Interviewer: The target is a NUDIX domain-containing protein from Dickeya.

Target sequence: MKSTTRAIRFVLPPNTIRNMTNGIFLPPLISCCIPLIRRDIVIRCACLVHYLNNQLLVVKPRNKNVWYLPGGKIDDGENIRSALIRELQEELNIQLREEDITYLRSVIGPSHDYFDDTLLHCFTTTAASLDIQPNNEIEQARYIAYGDVEVAPLVSAFIR

Starting minibinder: MTKEEKRAKLSQEFIQLILTLYEAELKKGKPLSEKERKEIKEKLAEVFSELLKLKGNEDEEENKKIVESVFAKGKDADGIAQALFDLLARANQ

Modelled complex:
Amino acid sequence: MKSTTRAIRFVLPPNTIRNMTNGIFLPPLISCCIPLIRRDIVIRCACLVHYLNNQLLVVKPRNKNVWYLPGGKIDDGENIRSALIRELQEELNIQLREEDITYLRSVIGPSHDYFDDTLLHCFTTTAASLDIQPNNEIEQARYIAYGDVEVAPLVSAFIR
Amino acid sequence: MTKEEKRAKLSQEFIQLILTLYEAELKKGKPLSEKERKEIKEKLAEVFSELLKLKGNEDEEENKKIVESVFAKGKDADGIAQALFDLLARANQ
Repeated sequence: MKSTTRAIRFVLPPNTIRNMTNGIFLPPLISCCIPLIRRDIVIRCACLVHYLNNQLLVVKPRNKNVWYLPGGKIDDGENIRSALIRELQEELNIQLREEDITYLRSVIGPSHDYFDDTLLHCFTTTAASLDIQPNNEIEQARYIAYGDVEVAPLVSAFIR
Repeated sequence: MTKEEKRAKLSQEFIQLILTLYEAELKKGKPLSEKERKEIKEKLAEVFSELLKLKGNEDEEENKKIVESVFAKGKDADGIAQALFDLLARANQ
């Protein structure tokens, strides 16, 4: 089980950085040494924040024990909204148009498996329902409440 | 304030400005105009210049012209952010 004790308790509203130490902080988001030294400083992602009955939609990739928001990496030069639409089709067989998604906020925080930071552009959907059909890359999609499963660090900020 | 503490504070300010730029663009749903980006660009130029000075690039006017060039060439917030991150990563130790 990777990094379960390294998953920190934090809430990450837009433009907020949680400080884990007093005086000299080493937040996973920004440290006094790191953004300008590390090779893979920021992984850029687009994701969906979607609730049903106050429970958050998350996905479990095959061969991982941690749950993520639906979405993924933005390809270089790719429009951010297009990246989300592509990832939702690829992961869950969901067909959304740009008018079906609404920007929520962007957050930055640690990735689960690496020391790199993740810049996560979060969107909601106005779609009345989602016909979720996980593909072979996604073992399961599930609506969760707090504490139901182990989630990637940034996902905790969205659980109701 | 130590050099390390100053760098951390400036890095936090830089990230917050980058997030503000993304937020403004993504809420609009299309790239910001030059007028809409002006204040964010000016603030980024100040913070970027201070970060470069800590890395030994002390020419404030040149540092700010780099930001001007990035914004002039940038099609959207993502392109601008990537260019600025890349330039900071490559700047002299």

Designer: All structures and binding changes here are computed predictions, not measurements.

Interviewer: The first round makes D78S and Q82E in binder helix 4. D78 forms a salt bridge with target R44 and touches I80, while Q82 hydrogen-bonds to R44. Would ordering this give me a better binder?

Designer: No, a far worse one is predicted. S78 only hydrogen-bonds to target R44, the salt bridge passes to E82, and the binder shifts, pulling its Y22 off target I80. Apparently the charge can't simply be relocated, though either edit could be responsible.

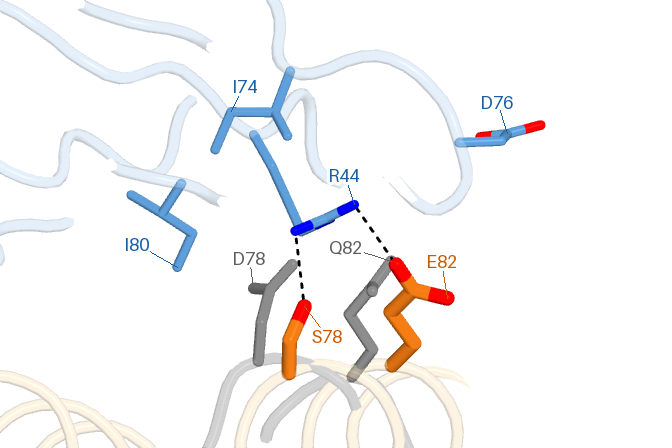
D78S and Q82E near target R44 and I80, with old side chains gray, new ones orange and target residues blue. Only one of the repeated predictions is pictured each time, with dashes for its possible hydrogen bonds; some don't hold up in repeat predictions, and the text doesn't count them.

Interviewer: Next come E4D, at a helix 1 position with no steady contact, and D78N, again replacing the partner of target R44. Is this worth pursuing?

Designer: No, it's predicted to bind worse. D4 stays free, and N78 hydrogen-bonds to target R44 but loses the salt bridge and I80. Asparagine is nearly aspartate's shape, so the missing charge is the likely cost.

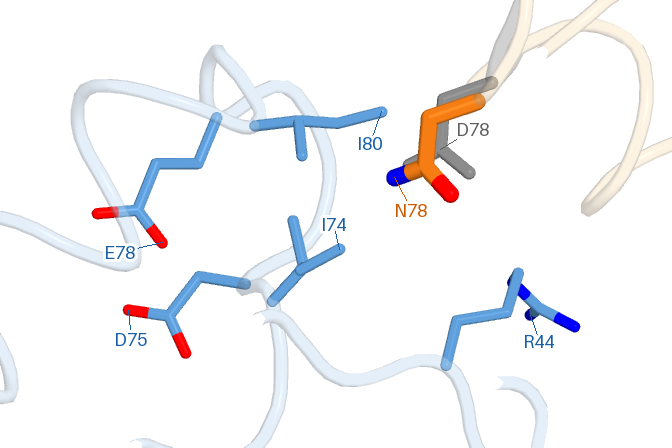
D78N with target R44, I74 and I80.

Interviewer: In helix 1, Y22 rests against target I80, L119 and H121. L26 meets target I80, Y103 and H121, with a backbone hydrogen bond to R81. Would Y22L with L26S tighten or loosen the grip?

Designer: Loosen it greatly, by prediction. The model finds no reliable placement for the binder. Shrinking both side chains probably strips away much of a hydrophobic core.

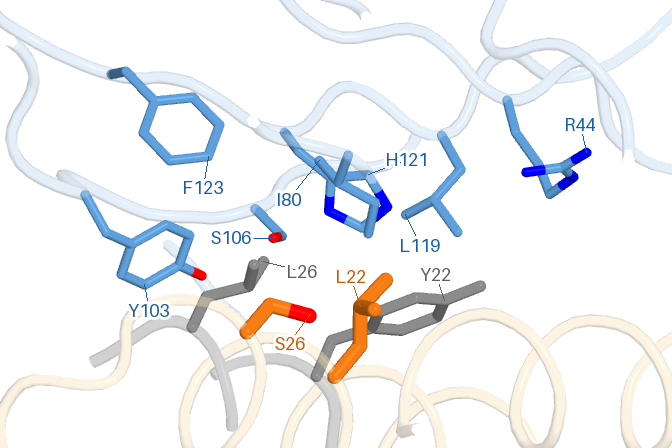
Y22L and L26S laid onto the template's pose, near target I80, Y103, L119 and H121.

Interviewer: Does R7M with Y22M weaken or strengthen binding? R7, in helix 1, has no lasting contact, and Y22 has the same three partners.

Designer: It's predicted to weaken it sharply. M7 stays free, while M22 keeps target L119 and H121 but misses I80. The binder moves, and its F85 leaves target V42. A flexible chain may not fill the space as the ring does.

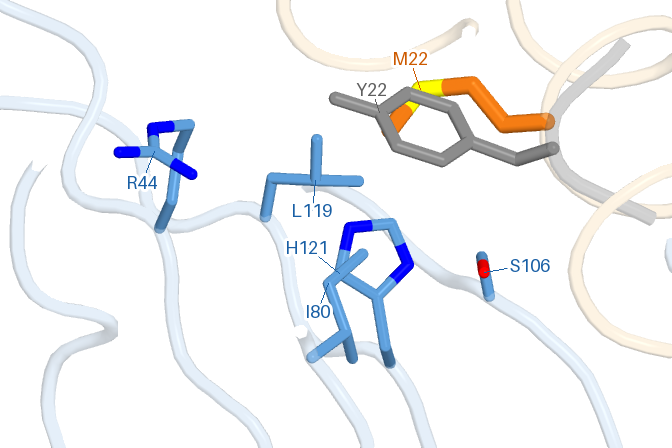
Y22M with target I80, L119 and H121.

Interviewer: L19 in helix 1 grazes target S106, I108 and L119, and loop residue G29 grazes target R81. Would L19S with G29Y bind better or worse than the template, our best design so far?

Designer: Worse, in the model. The pose shifts, S19 only brushes target S106, and Y29 finds no steady partner. Even light hydrophobic contact at 19 may matter, although the loop edit could also contribute.

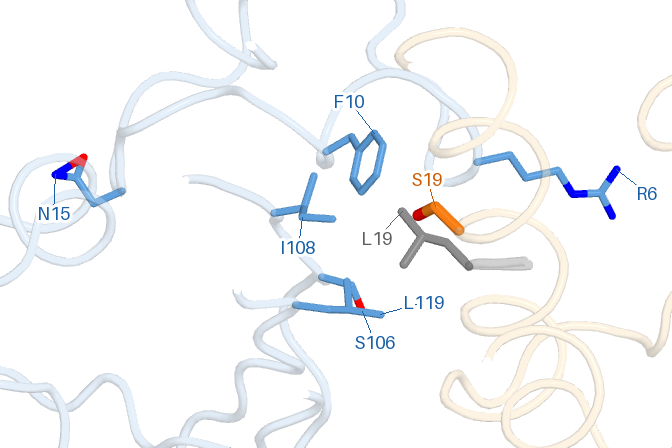
L19S with target S106, I108 and L119.

Interviewer: Neither R7 nor helix 4's D86 holds the target steadily. Would ordering R7Y with D86S get me a better binder?

Designer: Yes, a better one is predicted, and it becomes the template. The pose adjusts and Y7 lies against target I37, while S86 makes no steady contact. A ring covering a hydrophobic loop residue is a plausible gain, but I can't separate the two edits.

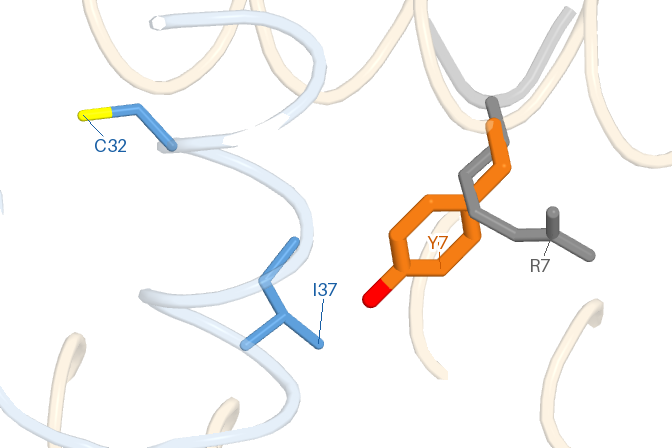
R7Y with target C32 and I37.

Interviewer: D78 still pairs with target R44. A89, in helix 4, touches target D40 and shares a backbone hydrogen bond with I37. Is D78A with A89G worth pursuing?

Designer: No, predicted binding is much worse. A78 hardly reaches target R44, G89 hardly reaches I37, and binder Q82 no longer nestles against R44. The salt bridge is gone again, and glycine may also loosen the helix.

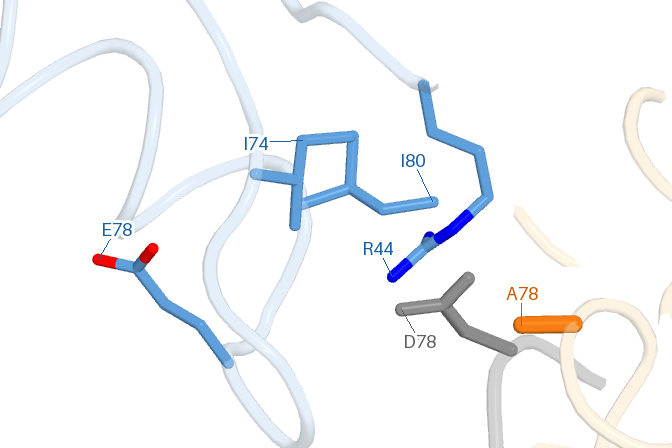
D78A with target R44 and I80.

Interviewer: E23 in helix 1 leans on target Y103, and F85 in helix 4 on target V42. Would E23K with F85Y tighten or loosen the grip?

Designer: The model has it loosening a great deal. Yet K23 keeps target Y103, and Y85 keeps V42, adds I37 and hydrogen-bonds to D117. Binder I15 does lose target I108, but the contacts don't really explain the drop.

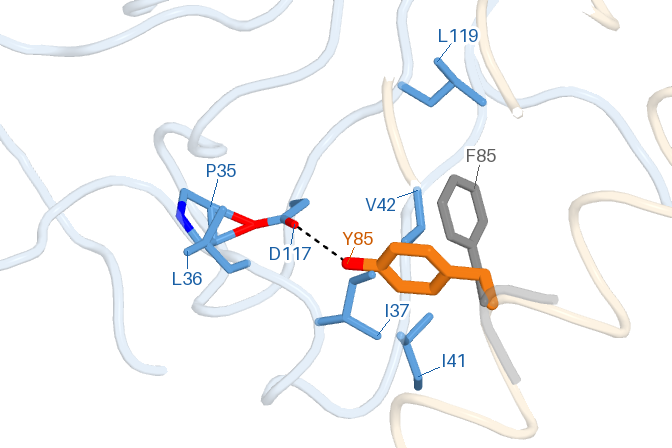
F85Y with target I37, V42 and D117.

Interviewer: Now Y22L returns with L88P. Y22 covers target I80, L119 and H121, and L88 in helix 4 touches target I37. Does binding weaken or strengthen?

Designer: It weakens greatly, as modelled. L22 misses target I80, as methionine did, and P88 loses contact as the binder shifts. Leucine probably lacks the reach, and proline tends to disrupt helices.

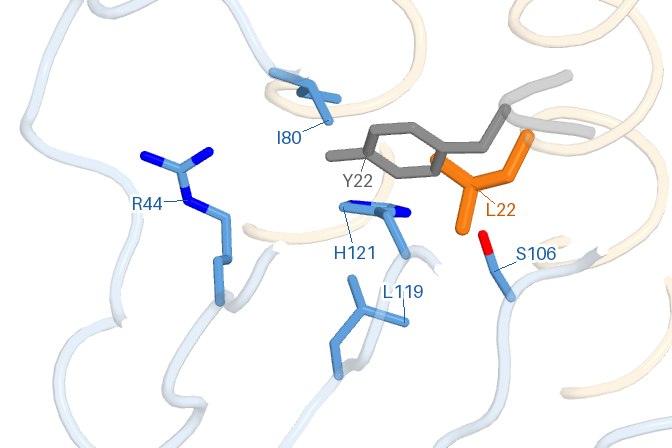
Y22L with target I80, L119 and H121.

Interviewer: L26 sits among target I80, Y103 and H121, and G29 skims target R81. Would L26F with G29F bind better or worse than the template?

Designer: Far worse, the prediction says. F26 keeps those neighbors, but the pose moves and the backbone hydrogen bond to target R81 disappears. F29 finds no partner. The ring at 26 may be too bulky for its site.

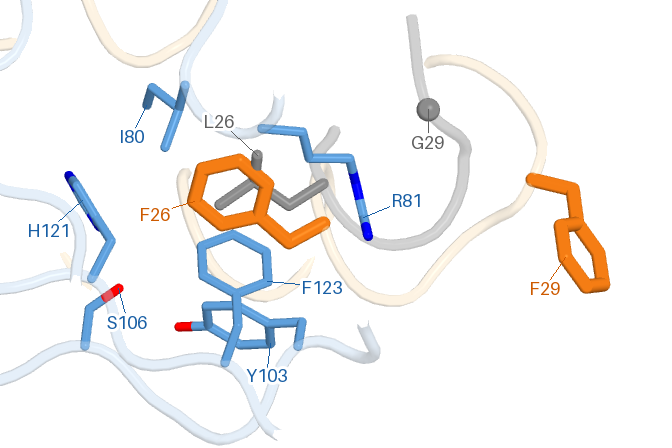
L26F and G29F with target I80, R81, Y103 and H121.

Interviewer: G29 still only skims target R81, and G79 in helix 4 has no steady contact. Would ordering G29N with G79D give me a better binder?

Designer: Yes, predicted binding improves, so both edits join the template. N29 lies against target R81 and hydrogen-bonds to it, which neither aromatic replacement managed. A small polar group seems to suit that arginine. D79 has no steady contact, but could help indirectly.

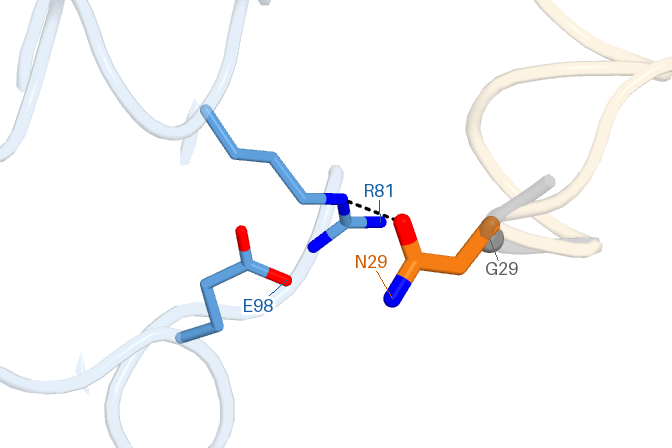
G29N with target R81 and E98.

Interviewer: Is Y22H with A89V worth pursuing? Y22 spans target I80, L119 and H121, and A89 touches target D40.

Designer: No, it's expected to bind far worse. H22 is another replacement that misses target I80, suggesting that a smaller ring isn't enough. V89 meets target I37, R38 and R39 in a shifted pose, but those contacts don't rescue the pair.

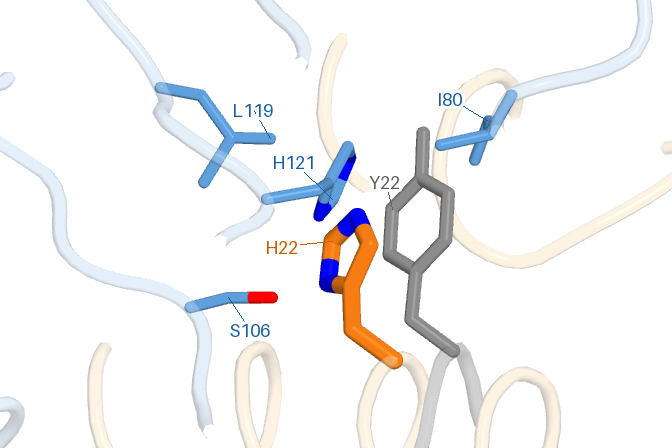
Y22H with target I80, L119 and H121.

Interviewer: L26 retains target I80, Y103, H121 and R81, while L88 now lacks a steady partner. Would L26A with L88W tighten or loosen the grip?

Designer: Loosen it severely, by prediction, leaving no dependable pose. Alanine probably leaves a hollow at 26, as serine would, although the bulky tryptophan could interfere too.

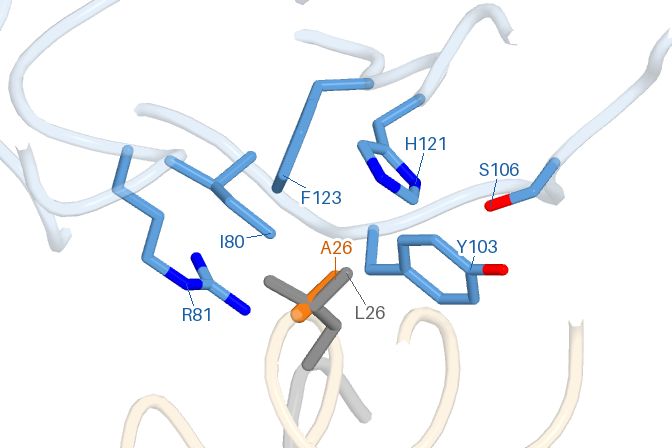
L26A with target I80, Y103 and H121.

Interviewer: K27 in helix 1 touches target Y103, and D78 holds target R44 and I80. Does K27M with D78F weaken or strengthen binding?

Designer: Predicted binding weakens drastically, and the model can't settle on an arrangement. I suspect F78, which puts a large uncharged ring where an acid met an arginine.

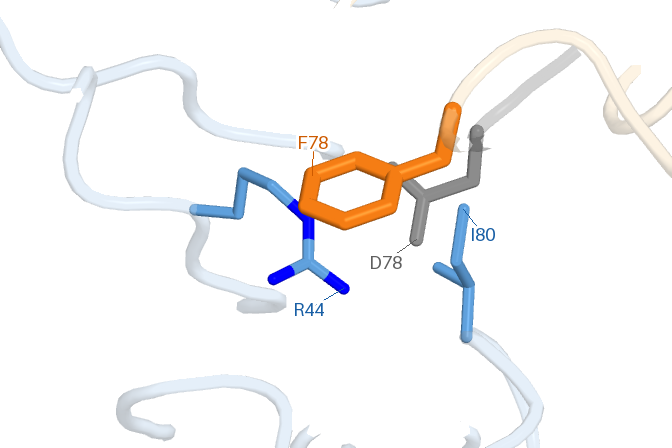
D78F laid onto the template's pose, beside target R44 and I80.

Interviewer: Q16 in helix 1 touches target N22, and Q82 hydrogen-bonds to target R44. Would Q16L with Q82D bind better or worse than the template?

Designer: Far worse, as computed. The binder shifts, L16 meets target L12 instead, and D82 forms a salt bridge with R44. Both acids tried at 82 make that bridge in losing variants, so a neutral amide may fit better.

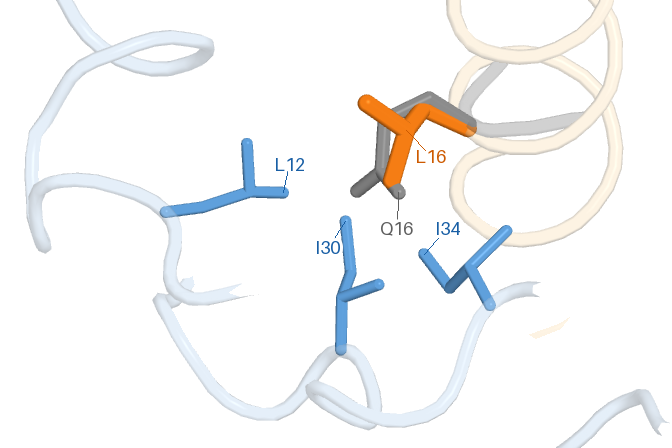
Q16L near target L12, I30 and I34, with the old binder laid onto the new pose.

Interviewer: Y22 still reaches target I80, L119 and H121, and F85 touches target I37 and V42. Would ordering Y22M with F85Y give me a better binder?

Designer: No, a worse one is predicted. Y85 spreads across target I37, R39, D40, I41 and I108 and hydrogen-bonds to D117. But M22 misses target I80, and binder N29 lets go of R81. The shifted pose seems to gain at one end of the interface at the other's expense.

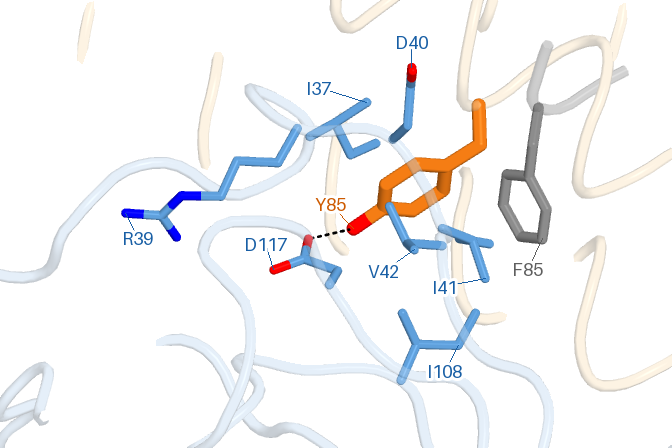
F85Y with target I37, R39, D40, I41, I108 and D117.

Interviewer: In helix 1, I15 touches target I24 and I108, and K27 touches target Y103. Is I15K with K27A worth pursuing?

Designer: Yes, it's predicted to bind better, and becomes the template. K15 keeps target I108, forms a salt bridge with D117 and hydrogen-bonds to the R39 backbone. Lysine's long stem and charged tip seem to suit this mixed surface. A27 only grazes target Y103. As the pose shifts, binder E4 and Y7 engage target R38, and binder E5 meets target L36. The credit belongs to the pair.

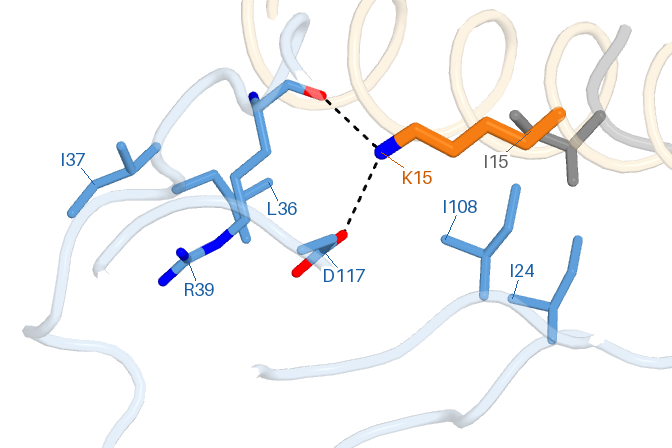
I15K with target R39, I108 and D117.

Interviewer: L19 now nestles against target G23, S106, V107 and I108, and L88 touches target D40. Would L19F with L88Y tighten or loosen the grip?

Designer: Loosen it greatly, the model predicts, with no trustworthy pose. Either ring could crowd a site that accommodates leucine.

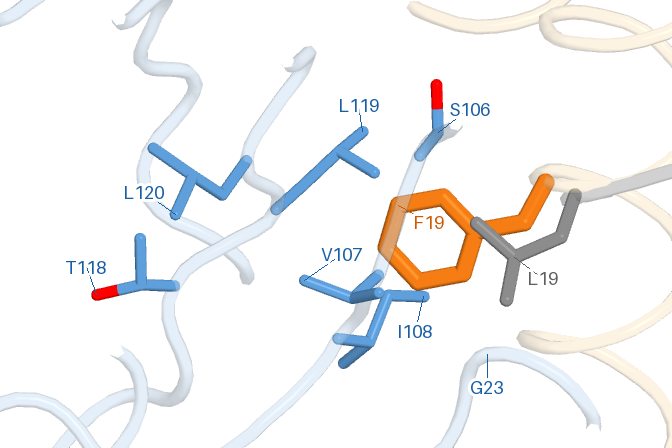
L19F laid onto the template's pose, near target G23, S106, V107 and I108.

Interviewer: Which design comes out best overall?

Designer: The one carrying R7Y, I15K, K27A, G29N, G79D and D86S. Its interface is confidently modelled, and its predicted binding is far better than the starting design's.

Final sequence: MTKEEKYAKLSQEFKQLILTLYEAELAKNKPLSEKERKEIKEKLAEVFSELLKLKGNEDEEENKKIVESVFAKGKDADDIAQALFSLLARANQ

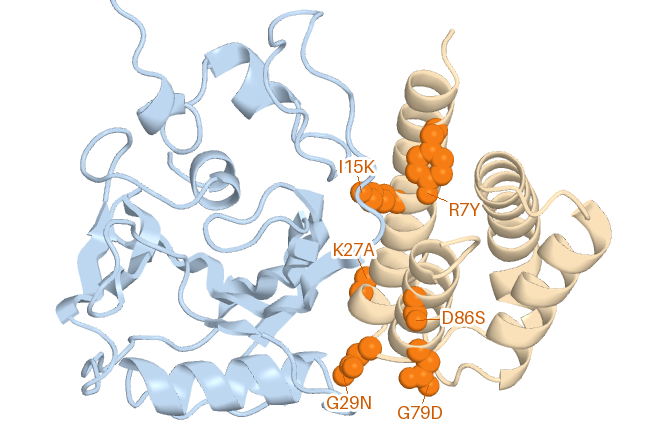
The final complex, with the target pale blue, the binder pale orange and side chains that differ from the start as orange spheres.

Interviewer: What does this target want from a binder?

Designer: The predictions favor a snug hydrophobic core, with binder Y22 and L26 covering target I80, L119, H121 and Y103, supported by L19 against target I108 and F85 against target V42. For target R44, they favor an aspartate at binder position 78 and a neutral glutamine at 82. Around the edges, they favor a tyrosine at 7 by the target's R38 loop, a lysine at 15 reaching target D117 and an asparagine at 29 for target R81.

Every edit came paired, so these individual preferences are inferences. Still, the predictions argue against shrinking Y22, resizing L19 or L26, removing the charge at 78, adding an acid at 82, or putting proline or large rings at 88. They also disfavor gaining peripheral contacts at the cost of the hold on target I80 and R44.